# A nanobody against a helix and loop of a Pseudomonas regulator

The starting design is a nanobody that sits along a helix and the adjoining loop of its target, the C-terminal part of a transcriptional regulatory protein from Pseudomonas jinjuensis. Structures and binding outcomes alike are computed here, not measured.

Target sequence: MTINLSQLCLHREPQRLQLSYDEAELLRAMNEARQHTLSRSEIAEILGRNELYYDARALEKCVSRLRLKIAHTFGCKLIVSVRGHGYRLSQSLSH

Starting design: DVQLQASGGGSVQAGGSLRLSCVASQNIESFFGMGWYRQVPGSQRERVALIVDGDIDYAGSVEGRFTISRDNAKNSIYLQMNNLKPEDSAVYYCRALSGGSYWGQGTQVTVSS

The two are predicted to dock like this:
Amino acid sequence: MTINLSQLCLHREPQRLQLSYDEAELLRAMNEARQHTLSRSEIAEILGRNELYYDARALEKCVSRLRLKIAHTFGCKLIVSVRGHGYRLSQSLSH
Amino acid sequence: DVQLQASGGGSVQAGGSLRLSCVASQNIESFFGMGWYRQVPGSQRERVALIVDGDIDYAGSVEGRFTISRDNAKNSIYLQMNNLKPEDSAVYYCRALSGGSYWGQGTQVTVSS
């Protein structure tokens, strides 16, 4: 599965998913993180970078919506919950 | 190998209701997602309702009229379709997600004016 940061999209031929800026940044950051894992606080920092305050409920809703879009488009579980910690990718993303 | 059997389709007048059922050949708790799709001739299958890890997403055109539900004991999902419209006429397919995507045989829904 390939991420294109210039076009803000996720690919697995023939399927393609258009991403928001925040969704693309989240996937990029998880892909570059140790063990493809980010804590909830690390995710909140990414999503709230341009805002004074980011609600924890807004974080969970954003991740949930992204997981649904990926499952619909690709039929896979790319973002996996890490209980009591955060989220990880189930596979690496190519550029 | 996952087998899915959809049923409950039929003909109904506009404003009517139908309930679709989909029974899986294996324990549906092992699937990370399940849902309903529909297709009219000449078009791609479109999402109607999808459950992924307990989160539910509906197509905007059916929200408020259709309800997806699970019954783990009966190894089944359902689609309750209320206030049916002619544009809801399609073949309805159930989908299961478990490392890949699996599709049931379709069930025809026909809504007459």

Numbering runs sequentially along each chain, with no antibody scheme. Residues named from 64 to 81 belong to the target, and all others to the binder.

CDR2 follows the target helix: D55 hydrogen-bonds to S64, D57 and V52 rest on L68, V52 also meets A71, and L50 lies against H72. The binder's D53 forms salt bridges with R67 and K77. Framework Y37 hydrogen-bonds to the target's H72, and R95 of CDR3 to its backbone. Toward the loop, the binder's L97 covers A71 and G75, while F32 of CDR1 covers C76 and K77.

Each step edits the reference, meaning the best design so far, and is compared with it.

## The CDR loops over the target site

Step 1 combines F32W and D55A, and the complex is predicted to bind far less tightly than the reference. Tryptophan adds bulk where F32 meets the target's C76 and K77, and alanine cannot make the hydrogen bond to S64. No reliable pose emerges, and either edit could be responsible.

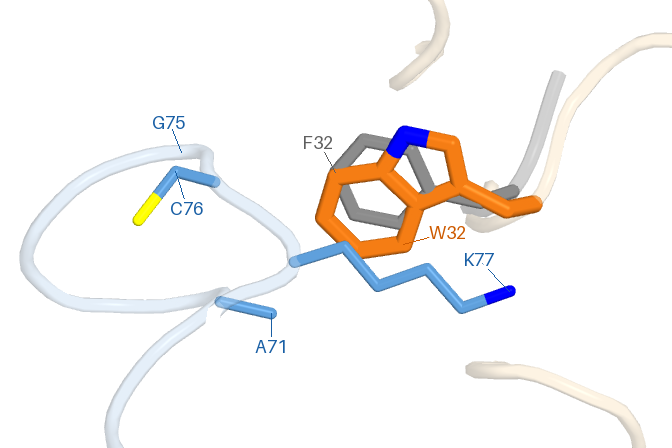
F32W beside target A71, G75, C76 and K77, with the old side chain gray, the new one orange and the target's residues blue. Here and below, any dashes link polar atoms that lie close in one sampled model; the text goes by what most predictions agree on, which may be fewer bonds.

Step 2 models L97E with G100D, which appears to impair binding severely. Both put acids into CDR3, one replacing the leucine on the target's A71 and G75, the other a glycine that grazes G75. That small nonpolar patch offers no partner for a charge, though the uncertain pose leaves this an inference about the pair.

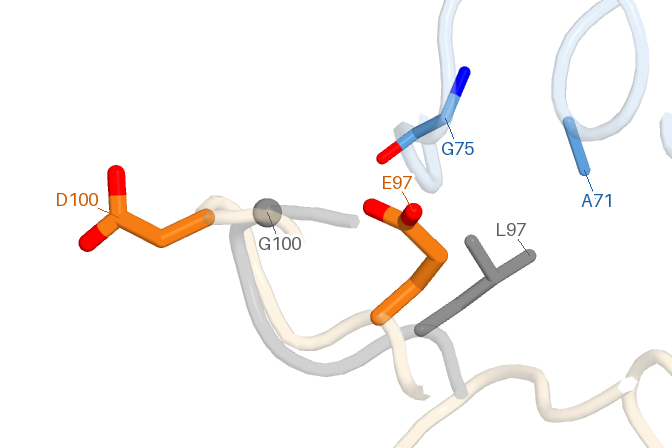
L97E and G100D with target A71 and G75.

Step 3 puts D53F and D57E on the binder: predicted binding is far down. Phenylalanine cannot keep the salt bridges to the target's R67 and K77, while glutamate lengthens the side chain resting on L68. Lost charge pairing is a plausible cause, but the edits come together and the complex cannot be placed with confidence.

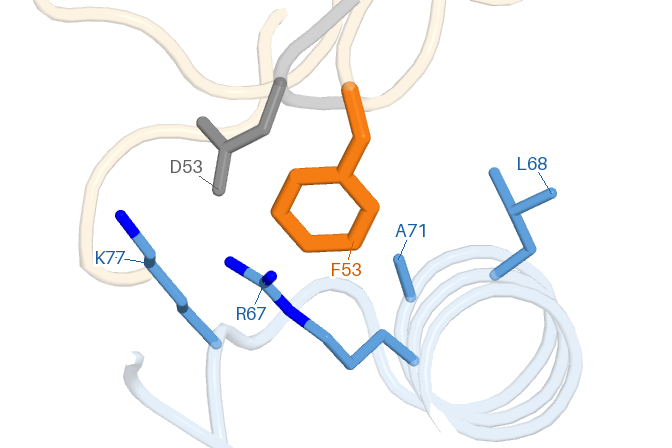
D53F with target R67, L68, A71 and K77.

With D55K, step 4 likely ranks far below the reference as a binder. The aspartate that hydrogen-bonds to the target's S64 and touches L68 becomes long and positive. There is no dependable pose, but repulsion from the nearby R65 and R67 is a reasonable guess.

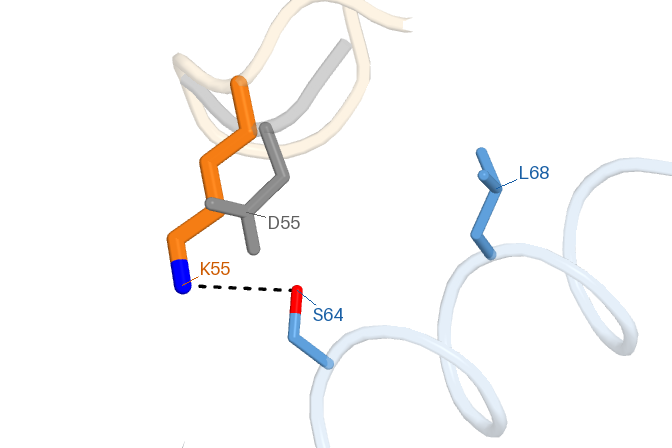
D55K with target S64 and L68.

The short version for step 5, L97F: likely worse binding. Phenylalanine is hydrophobic like the leucine on the target's A71 and G75, but larger and flat. Its placement is unresolved, and the result suggests that shape matters here as well as polarity.

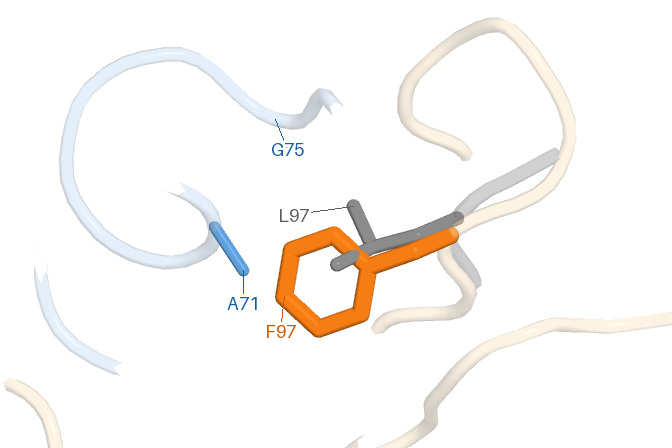
L97F with target A71 and G75.

Step 6 is D55T, and this complex is predicted to bind more tightly, so it becomes the reference. Threonine gives up the hydrogen bond to the target's S64 but stays on L68. Elsewhere, the binder's D57 gains a salt bridge to R65, L50 reaches L68, and D53 settles against R67. A small, neutral side chain may let CDR2 seat better along the helix.

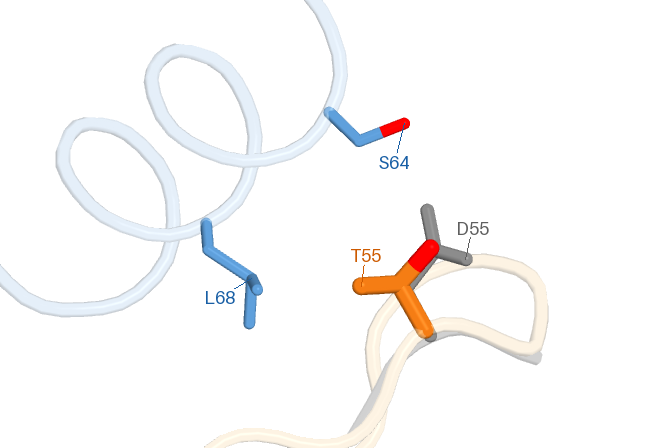
D55T with target S64 and L68.

Step 7 models S30R, which appears to leave binding essentially unaffected. Neither serine nor arginine at this CDR1 position holds a contact with the target, so the new charge presumably faces solvent. The reference keeps S30.

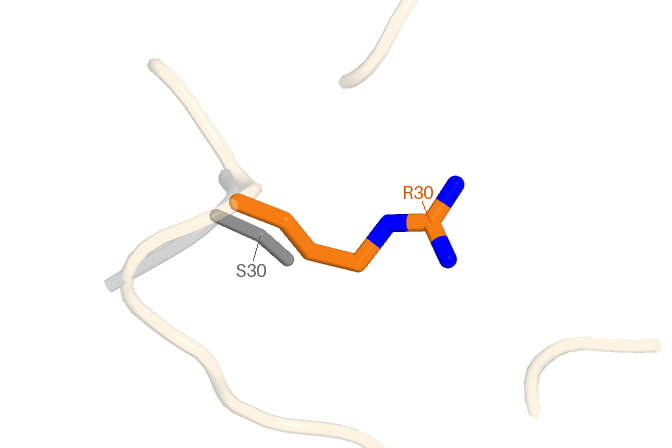
S30R, with no target residue close enough to be drawn.

## The hydrophobic contacts and their neighbors

Step 8 puts L50A on the binder: predicted binding falls steeply. Leucine spans the target's L68 and H72, whereas alanine only brushes H72. Packing is also lost between Y37 and H72, V52 and A71, and D53 and R67. The binder's R47 and D57 now reach H72, and F32 reaches A71, but apparently cannot make up for the missing bulk.

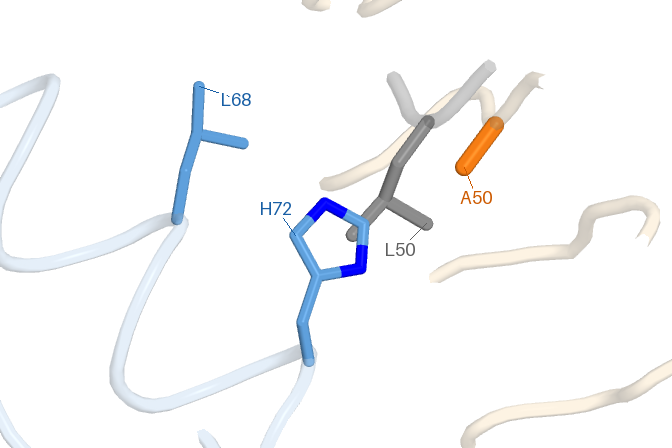
L50A with target L68 and H72.

With L97I, step 9 likely ranks above the reference, and the edit is carried forward. Isoleucine covers the same target residues, A71 and G75, but branches closer to the backbone. The binder's F32 now also lies against R67 and A71, while D53 loses its salt bridge to K77. The improved packing seems to outweigh that loss.

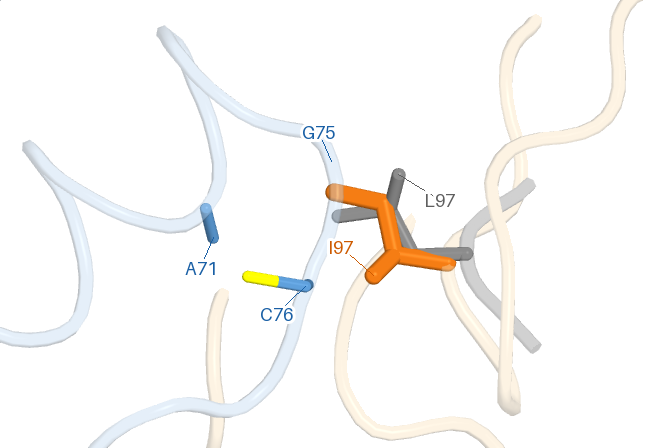
L97I with target A71, G75 and C76.

The short version for step 10, L50M with I56N: likely much worse binding. Methionine fails to hold leucine's contacts with the target's L68 and H72, and asparagine loses isoleucine's faint touch on R65 and L68. The D57 salt bridge to R65 also goes, although the binder's T55 gains a hydrogen bond to S64 and S101 meets G75. The two edits cannot be judged separately.

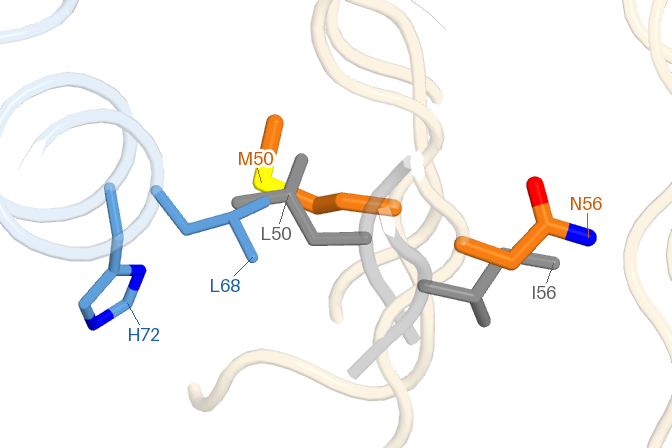
L50M and I56N with target L68 and H72.

Step 11 pairs G99S with S101E in CDR3, and the complex is predicted to bind more tightly, so both join the reference. Position 99 makes no lasting contact before or after. Glutamate at 101 rests on the target's G75, which serine only skims. Longer reach may help, as may a less flexible CDR3, but neither edit is tested alone.

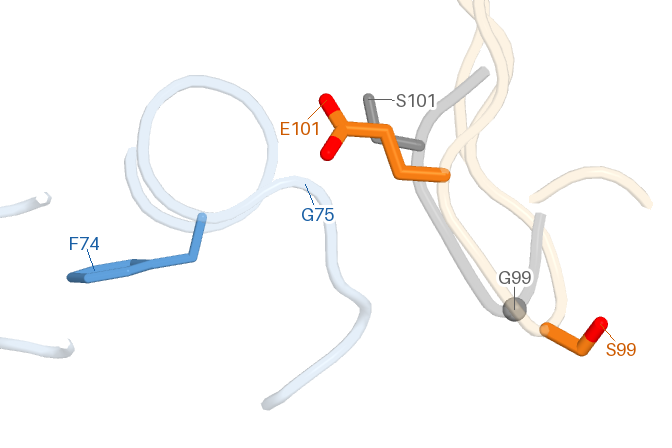
S101E and G99S with target F74 and G75.

Step 12 models T55I with G100P, which appears to weaken binding greatly. Isoleucine stays on the target's L68, and position 100 has no stable contact either way. The losses are indirect: the binder's F32 leaves C76, and D53 stops packing against R67. Added bulk in CDR2 or a proline-constrained CDR3 could each shift the fit.

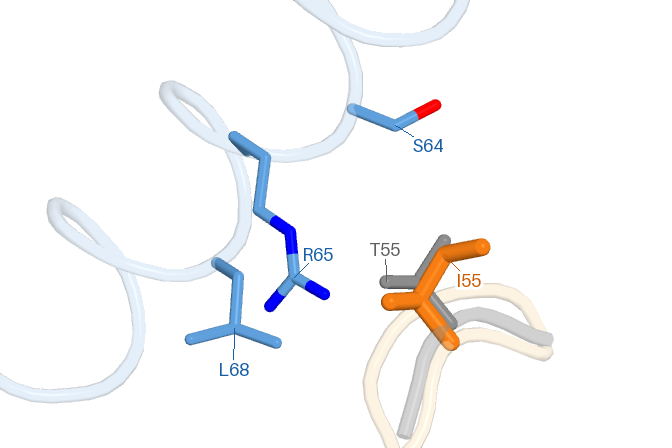
T55I with target S64, R65 and L68.

Step 13 puts I97L on the binder: predicted binding is sharply down. In the current reference, I97 reaches the target's C76 as well as A71 and G75, and leucine drops that contact. The binder's F32 withdraws from R67 and A71, while the D53 salt bridge to K77 returns. This mirrors step 9 and supports the inference that packing here is worth more than that bridge.

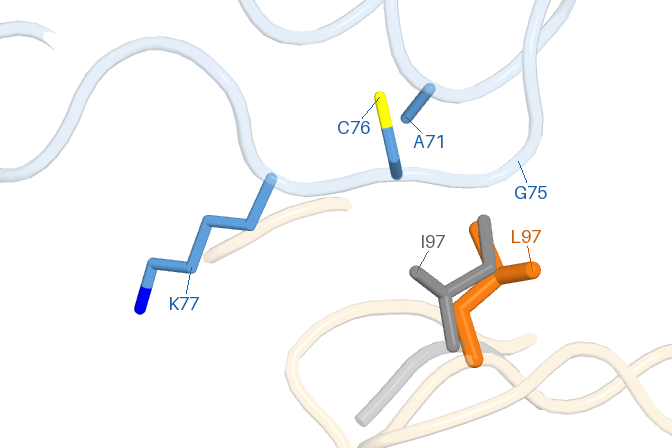
I97L with target A71, G75, C76 and K77.

With L50F and I97V, step 14 likely ranks far below the reference. Phenylalanine stays on the target's H72 but trades L68 for A71, and the shorter valine loses A71. The binder's Y37 stops packing on H72 and moves its hydrogen bond to that residue's backbone, and F32 leaves C76. Crowding at one position and underfilling at the other may both contribute.

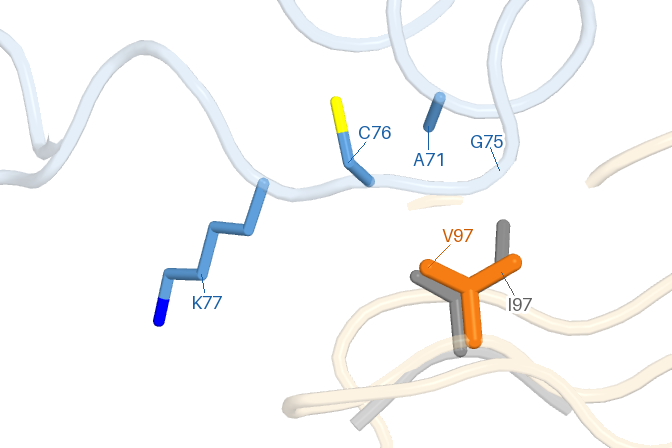
I97V with target A71, G75, C76 and K77.

## Around the target's R67 and A71

The short version for step 15, F32E: likely much worse binding. The phenylalanine ring lies across the target's R67, A71, C76 and K77. Glutamate might seem to suit those basic residues, yet no credible pose results. The position probably needs a broad surface against their aliphatic stems more than an opposite charge.

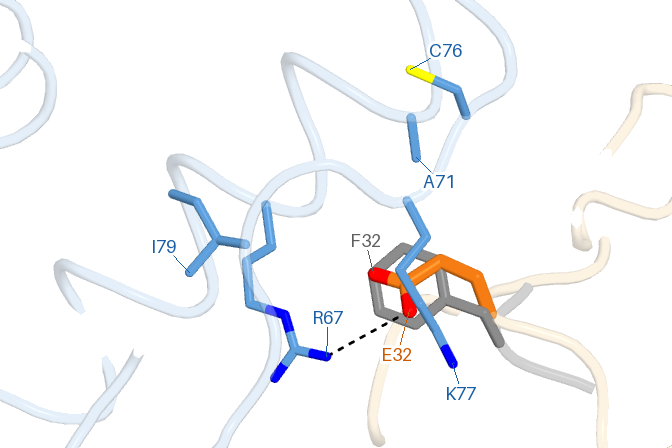
F32E with target R67, A71, C76, K77 and I79.

Step 16 is V52I, and the complex is predicted to bind far less tightly. Valine sits on the target's L68 and A71, and isoleucine adds just one carbon. With the pose uncertain, no specific clash can be identified, but the space seems to be tight.

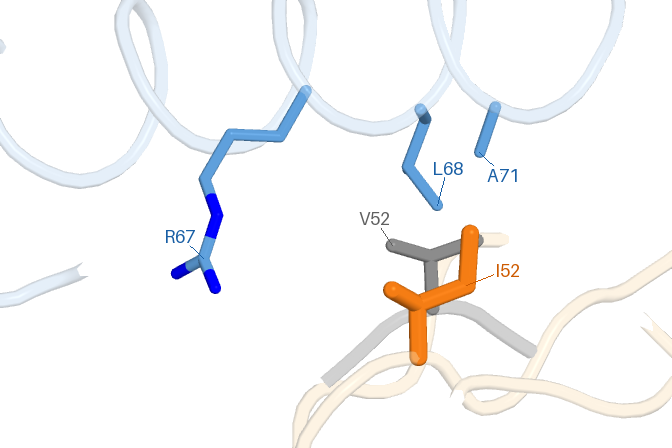
V52I with target R67, L68 and A71.

Step 17 models F32Y, which appears to leave binding about the same. Tyrosine keeps the ring against the target's R67, C76 and K77 and adds a hydrogen bond to R67, but loses A71. The binder's V52 also gains contact with R67, and T55 with S64. Gains and losses seem to cancel, and the reference keeps F32.

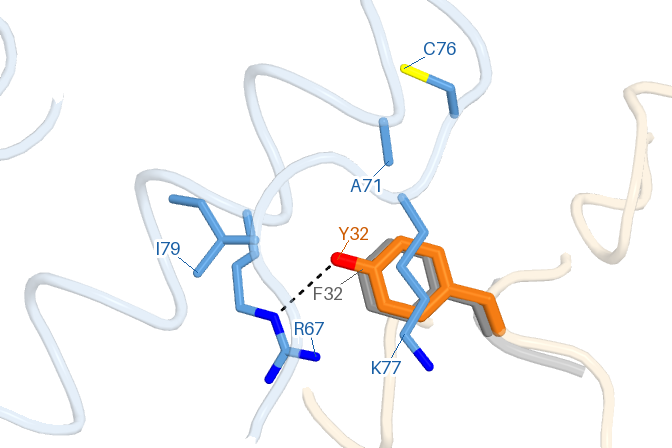
F32Y with target R67, A71, C76, K77 and I79.

Step 18 puts D53Y on the binder: predicted binding drops heavily. Aspartate both leans on the target's R67 and forms a salt bridge with it, whereas tyrosine is bulky and uncharged. No trustworthy pose emerges. As with D53F, the cause could be lost charge, added size or both.

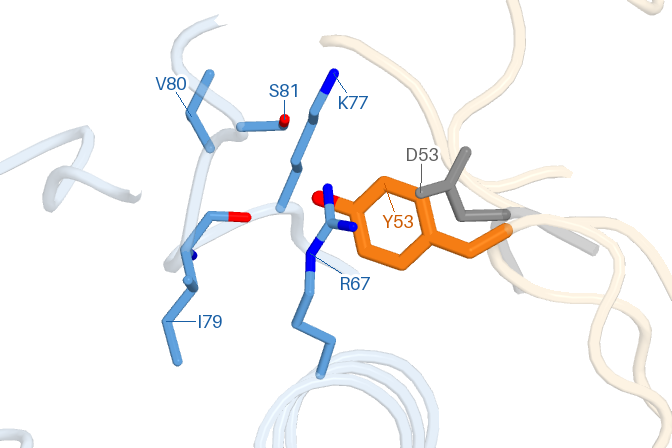
D53Y laid onto the earlier design's pose, with target R67, K77, I79, V80 and S81.

With I97S, step 19 likely ranks far below the reference. Small, polar serine offers little of the surface that isoleucine lays on the target's A71, G75 and C76. The pose is again uncertain, but the result fits a need for a well-fitted hydrophobic side chain.

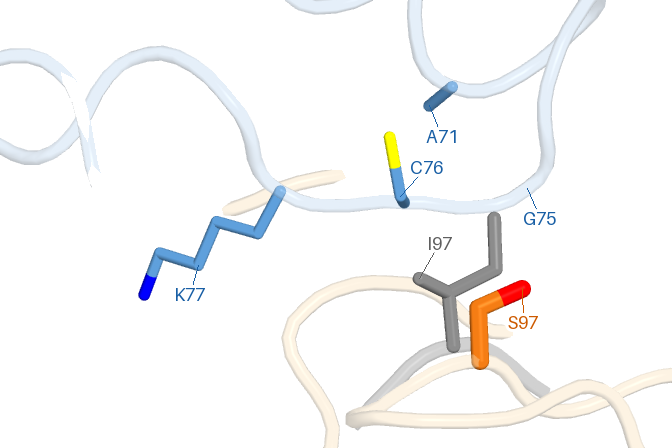
I97S with target A71, G75, C76 and K77.

## The whole interface

The best design comes from step 11 and carries D55T, L97I, G99S and S101E. It is predicted to bind far better than the start, with a confidently modeled interface.

Final design: DVQLQASGGGSVQAGGSLRLSCVASQNIESFFGMGWYRQVPGSQRERVALIVDGTIDYAGSVEGRFTISRDNAKNSIYLQMNNLKPEDSAVYYCRAISSGEYWGQGTQVTVSS

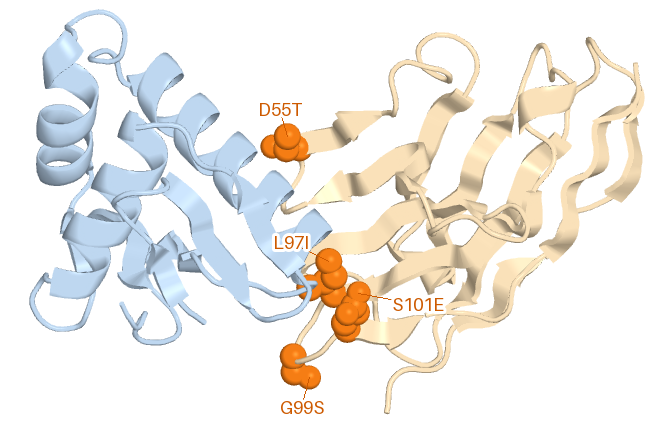
The final complex, with the target pale blue, the binder pale orange and the side chains that differ from the start as orange spheres.

The predictions favor closely sized hydrophobic side chains on the binder: leucine at 50 on the target's L68 and H72, valine at 52 on L68 and A71, and isoleucine at 97 on A71, G75 and C76. Position 32 suits phenylalanine or tyrosine, lying across R67, C76 and K77.

Around this core, the favored design pairs the binder's D53 with the target's R67 and D57 with R65, and rests a small, neutral T55 on L68. Its Y37, R47 and R95 surround H72, though none is tested by an edit. S99 and E101 are favored as a pair, with E101 on G75.

The predictions argue against shrinking 50, enlarging 52, a charge at 32, lysine at 55, an aromatic at 53, and leucine, phenylalanine or serine at 97. Although this face of the target is basic, they favor acids only where they leave the hydrophobic packing intact.